Designing a minibinder for a Kurthia DUF5680 protein

A phenylalanine lies on a strand of the target, a DUF5680 domain-containing protein from Kurthia, in a site that mixes leucines with charged and polar side chains. The binder is a helical minibinder of 94 residues. All structures and binding outcomes here are computed, not measured.

Target sequence: MGDLKAFIWKVKKSIYAENADHYVQGGLRHTTFKDGFYHFENQEIGHRYYSGHEVIYKKDEPIWTMVYSGGILNDDIGEKRLLSFLRRALVEEERTNILRGPSFYQEEHLLYLNEFYGGIDRFSGREYIRFGTHIIYELHYSGGLLD

Starting binder sequence: SEFLEELADALARELKEKGLSKSLINRVANVIRYFDLPNNEIEIILKGAARKAVEDGEADKLIKVLEKLIEEFKDDPEKVEAVRAALEVVKRLS

That phenylalanine is target F104. At the start, binder helices 2 and 3 both touch it, the loop between them lies against target L111, and the far end of helix 3 reaches target loop residues E94 to T96. Each design makes one mutation in the incumbent, the best binder so far.

1. Does R51T bind more tightly or more loosely than the starting binder? More loosely, by prediction. The arginine in helix 3 lies against target E94 and F116, while threonine keeps only E94. The shorter side chain probably cannot span the two.

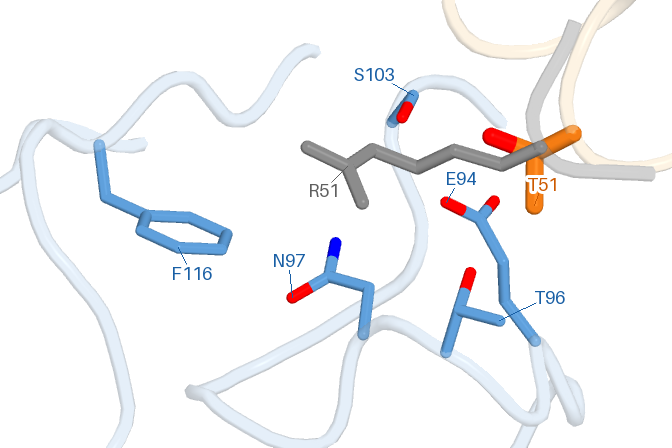
R51T beside target E94, T96 and F116, with the old side chain gray, the new one orange and target residues blue. Each close-up shows one of several predicted models, with close polar atoms joined by dashes; only those that persist from model to model count as bonds in the text.

2. Is E41L expected to raise or lower affinity? It is expected to lower it sharply. This helix 3 glutamate rests against target L113, hydrogen-bonds to Y128 and forms a salt bridge with R130. Leucine can make neither polar link, which may be why no reliable bound arrangement emerges.

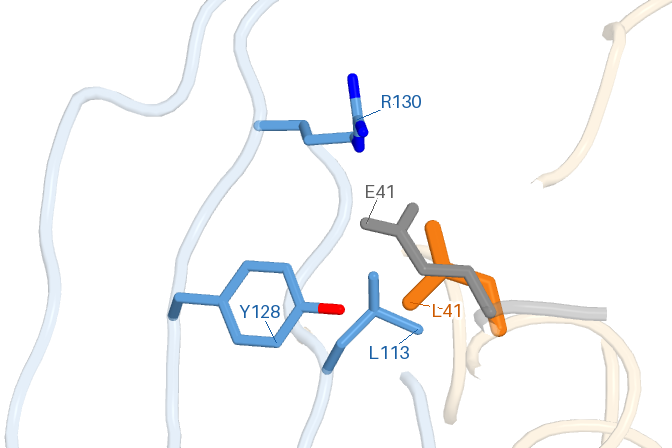
E41L laid onto the earlier design's pose, with target L113, Y128 and R130.

3. Does L37K improve on the incumbent? No, predicted binding declines steeply. The loop leucine touches target L111 and R130, and with lysine the binder's placement becomes uncertain. A positive charge is plausibly unwelcome between a greasy side chain and an arginine.

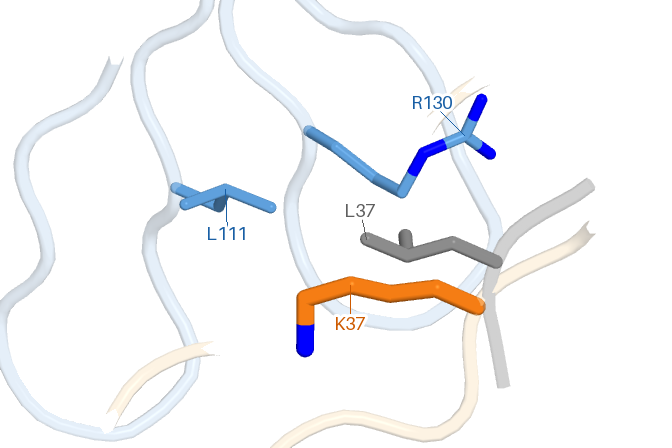
L37K with target L111 and R130.

4. Does V65A tighten or loosen binding? It tightens predicted binding, and this design becomes the incumbent. Neither valine nor alanine at this helix 4 position keeps contact with the target. The smaller side chain might alter how the helices settle, but the one interface change, binder L37 leaving target R130, does not explain the gain.

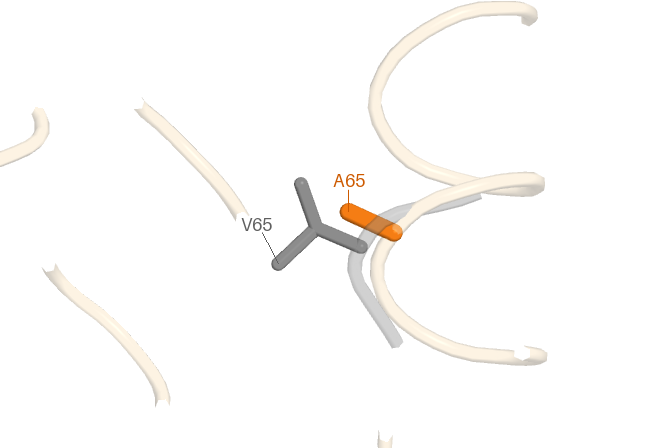
V65A, with no target residue close enough to draw.

5. Should D56E enhance or reduce affinity? A reduction is expected. The aspartate only grazes target R95, and glutamate, with the same charge on a longer chain, makes no lasting contact. So faint a touch is at best a partial explanation.

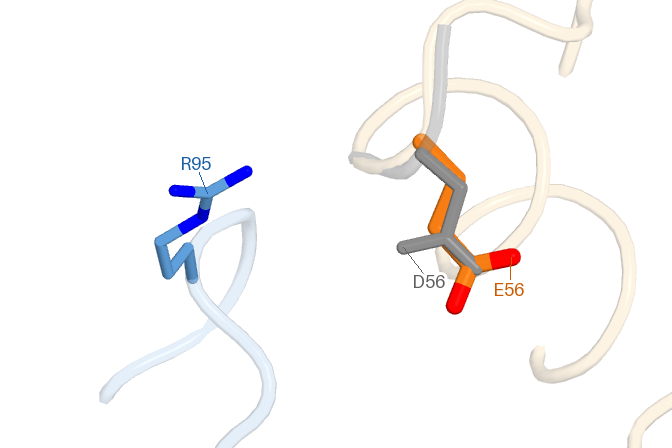
D56E with target R95.

6. Is binding better with R27P? No, it is computed to be on a par, and the incumbent stays. Proline in helix 2 lies against target F104 as arginine does, and binder N30 gains a hydrogen bond to target Q106. The arginine's charge seems dispensable, though the new bond could be masking a cost.

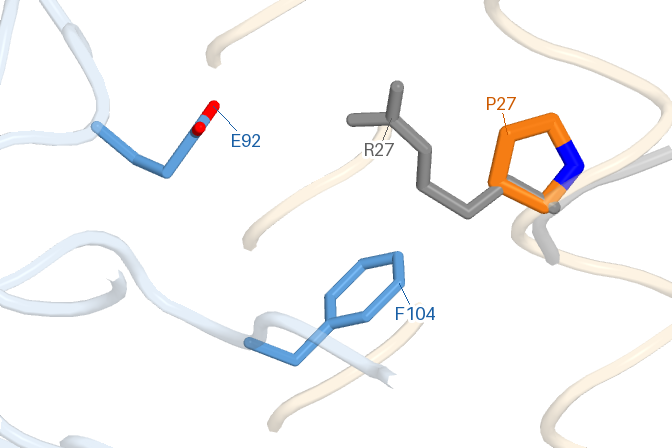
R27P with target E92 and F104.

7. Does E55Y hold the target more tightly or more loosely? More loosely, in the model. The helix 3 glutamate nestles against target E94, R95 and T96, with hydrogen bonds to the backbone of the last two and to the T96 side chain. Tyrosine still touches R95 and T96 but makes none of these bonds. That loss probably outweighs binder L37 regaining contact with target R130.

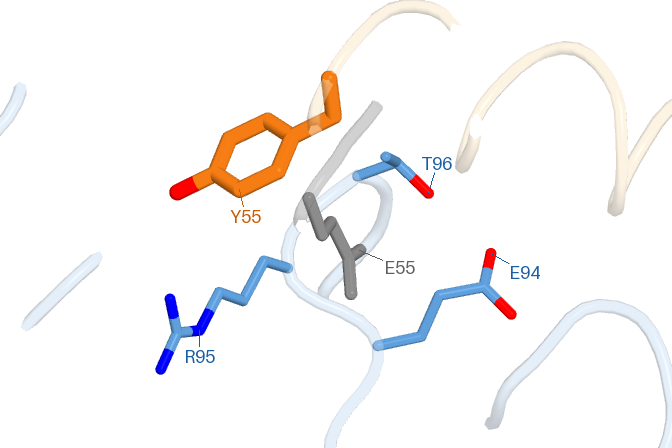
E55Y with target E94, R95 and T96.

8. Is L15M expected to enhance or reduce affinity? It is expected to enhance it, and it joins V65A in the incumbent. This helix 1 position has no sustained contact with the target before or after. Flexible methionine may suit the binder's own packing, but the interface offers no explanation.

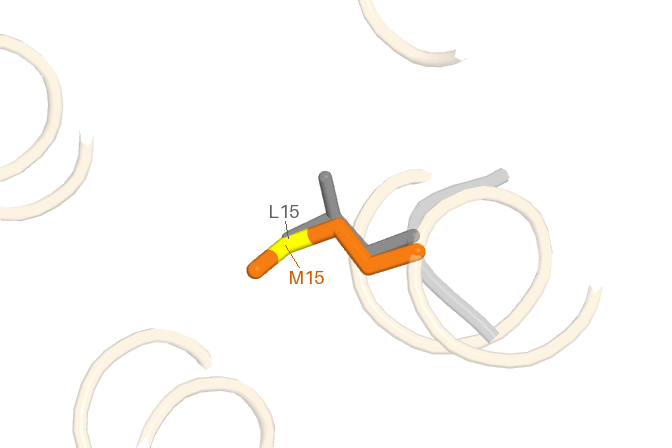
L15M, with no target residue near enough to show.

9. Does V28I bind better than the incumbent? No, predicted binding declines. Valine in helix 2 just brushes target F104, and isoleucine, although larger, has no steady contact at all. The extra carbon may shift the local packing instead of reaching the ring.

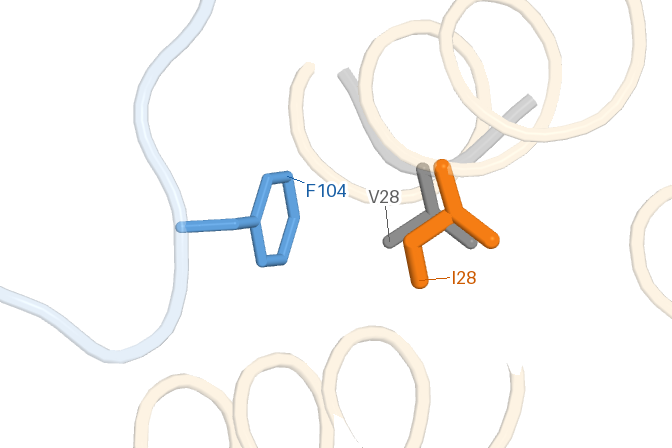
V28I with target F104.

10. Is binding tighter or looser with R27Y? It is predicted to be looser. The arginine only skims target F104 in this incumbent, whereas tyrosine lies against F104 and Q106 and hydrogen-bonds to the Q106 backbone. These added contacts do not explain the decline, and they show that a fuller interface need not be a better one.

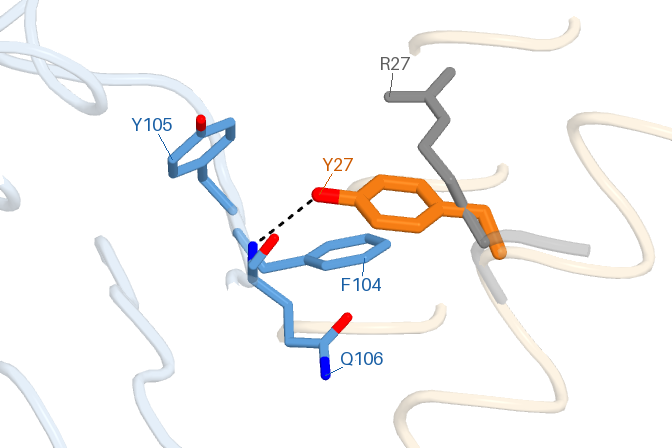
R27Y with target F104, Y105 and Q106.

11. Should A49W raise or lower affinity? A large drop is expected. Alanine and tryptophan alike make only glancing contact with target F104 from helix 3, so target contacts do not account for it. One possibility is that the bulky rings crowd the binder's own fold.

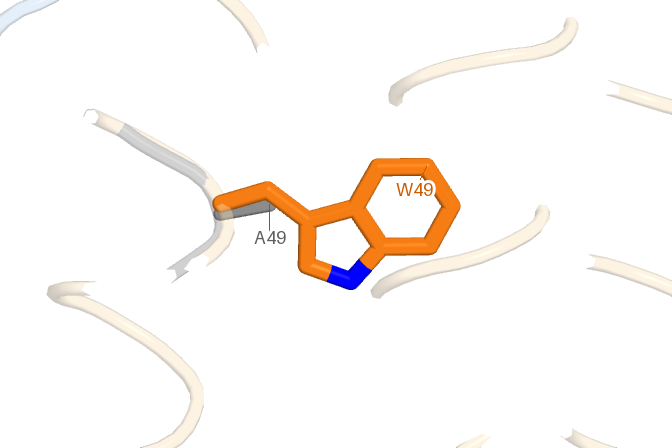
A49W, with no target residue close enough to draw.

12. Does I45M improve binding? No, modelled binding falls steeply. Both side chains meet target F104 from helix 3, but binder Y34 loses its hydrogen bond to target H109. Branched isoleucine may seat the binder in a way that the longer, more flexible methionine cannot.

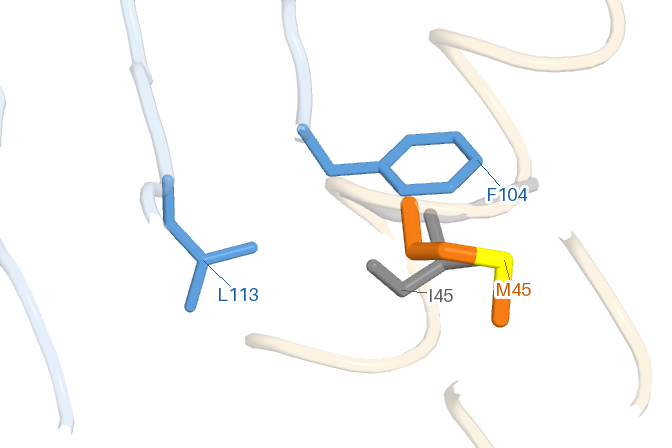
I45M with target F104 and L113.

13. Does I45F bind more tightly or more loosely? Far more loosely, by prediction. Phenylalanine keeps target F104 and adds L113, yet binder V31 leaves target F104 and Q106, and binder E41 loses its hydrogen bond to target Y128. Binder E55 also comes near the like-charged target E94. As with methionine, a different hydrophobic shape seems to disturb the fit elsewhere.

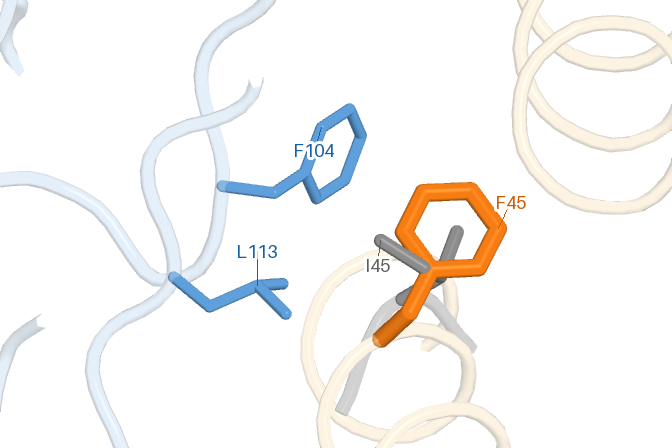
I45F with target F104 and L113.

14. Is F35L expected to enhance or reduce affinity? It is expected to reduce it greatly. The loop phenylalanine covers target Q106, H109, L110, L111 and G132, while leucine reaches only Q106 and L111. Binder R51 also trades its hydrogen bonds with target T96 for one with S103. The broad ring apparently fills a patch that leucine cannot.

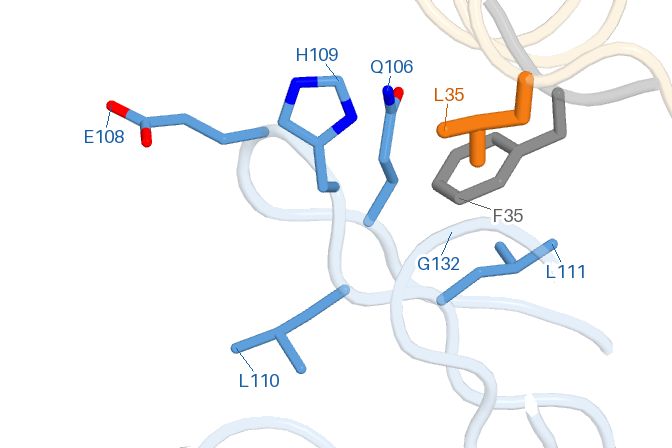
F35L with target Q106, H109, L110, L111 and G132.

15. Does P38S improve on the incumbent? Yes, predicted binding improves, and it is carried forward with V65A/L15M. The loop proline grazes target R130, while serine has no lasting contact of its own. Nearby, the backbone of binder D36 gains a hydrogen bond to target R130 and binder N40 gains one to target E115, though binder L37 leaves target L111. Removing proline's constraint may let these neighbors settle better.

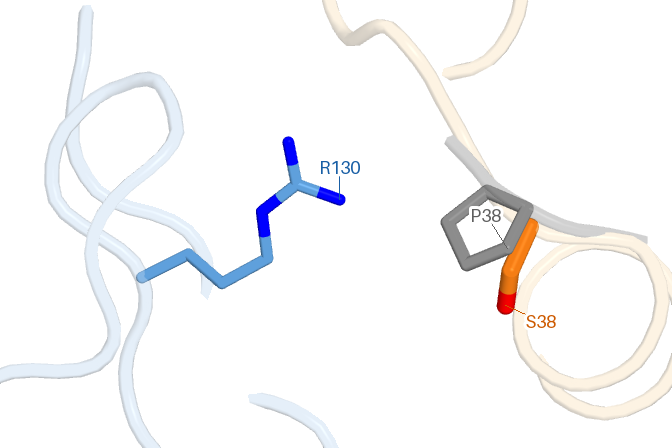
P38S with target R130.

16. Does Y34R tighten or loosen binding? Neither, as it is predicted to bind about as well, and the incumbent stays. The helix 2 tyrosine touches target E108 and H109 and hydrogen-bonds to the histidine, while arginine keeps only E108. Attraction to that glutamate may offset the loss, although no salt bridge appears.

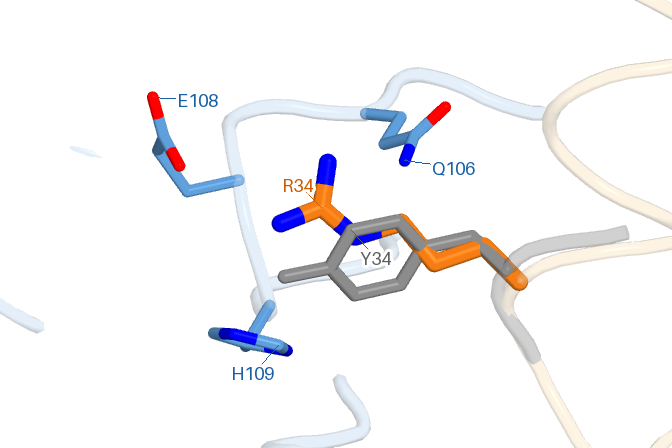
Y34R with target Q106, E108 and H109.

17. Should G48Y raise or lower affinity? It is expected to lower it. Glycine in helix 3 scarcely meets target E94, S103 and F104, and tyrosine presses against them all. Binder R27 and R51 gain hydrogen bonds to target F104 and S103, respectively. However, R51 loses target E94 and its bond to the T96 backbone, and binder Y34 stops resting against target H109. The ring may wedge the surfaces out of their earlier fit.

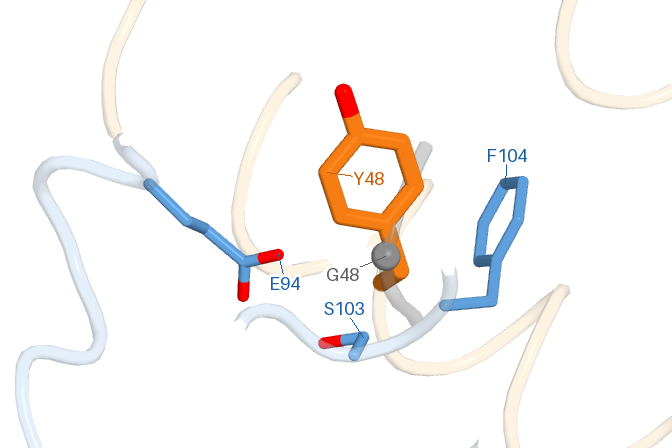
G48Y with target E94, S103 and F104.

18. Is binding better with I44R? No, computed binding declines sharply. The helix 3 isoleucine lies against target L113 and E115, and arginine keeps only E115. Binder R27 gains contact with target F104, but binder R51 loses target E94 and its hydrogen bonds to T96. Covering the target's leucine seems to matter more than offering its glutamate an opposite charge.

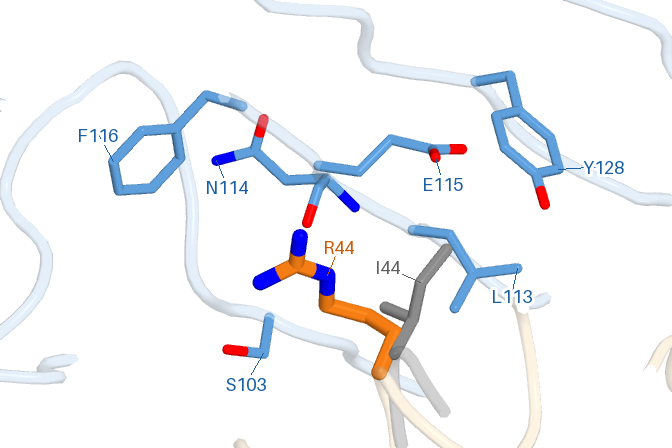
I44R with target L113, E115 and their neighbors.

The best design overall is L15M/P38S/V65A, which is predicted to bind far better than the start and has a confidently modelled interface.

Final binder sequence: SEFLEELADALAREMKEKGLSKSLINRVANVIRYFDLSNNEIEIILKGAARKAVEDGEADKLIKALEKLIEEFKDDPEKVEAVRAALEVVKRLS

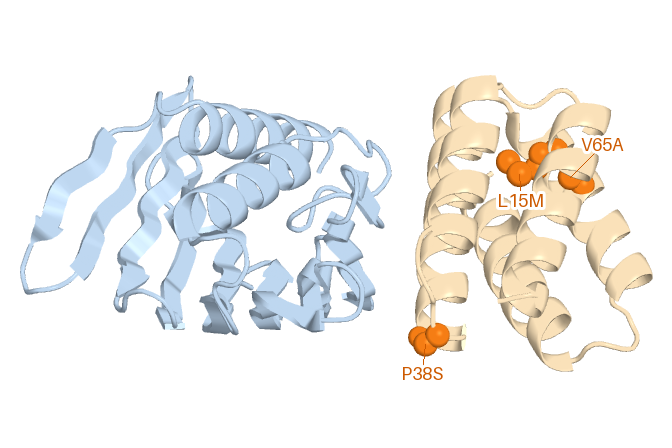
The whole final complex, with the target pale blue, the binder pale orange and the L15M/P38S/V65A side chains as orange spheres.

What does this target want from a binder? The predictions favor a closely fitted hydrophobic center: binder V31, I44 and I45 over target F104, L111 and L113, with isoleucine preferred over the replacements tried at 44 and 45, and a broad aromatic ring at binder 35. Around it they favor polar anchors: glutamate at binder 41 for target Y128 and R130, a long arginine at binder 51 for target E94, T96 and F116, and glutamate at binder 55 for the backbone of target R95 and T96.

They disfavor removing those anchors, placing positive charge at binder 37 or 44, and adding large rings at binder 27, 45, 48 or 49. Proline at binder 27 and arginine at 34 are tolerated. All the predicted gains come from side chains with no steady target contact, so the predictions favor preserving the central contacts while adjusting the loop and helices that support them.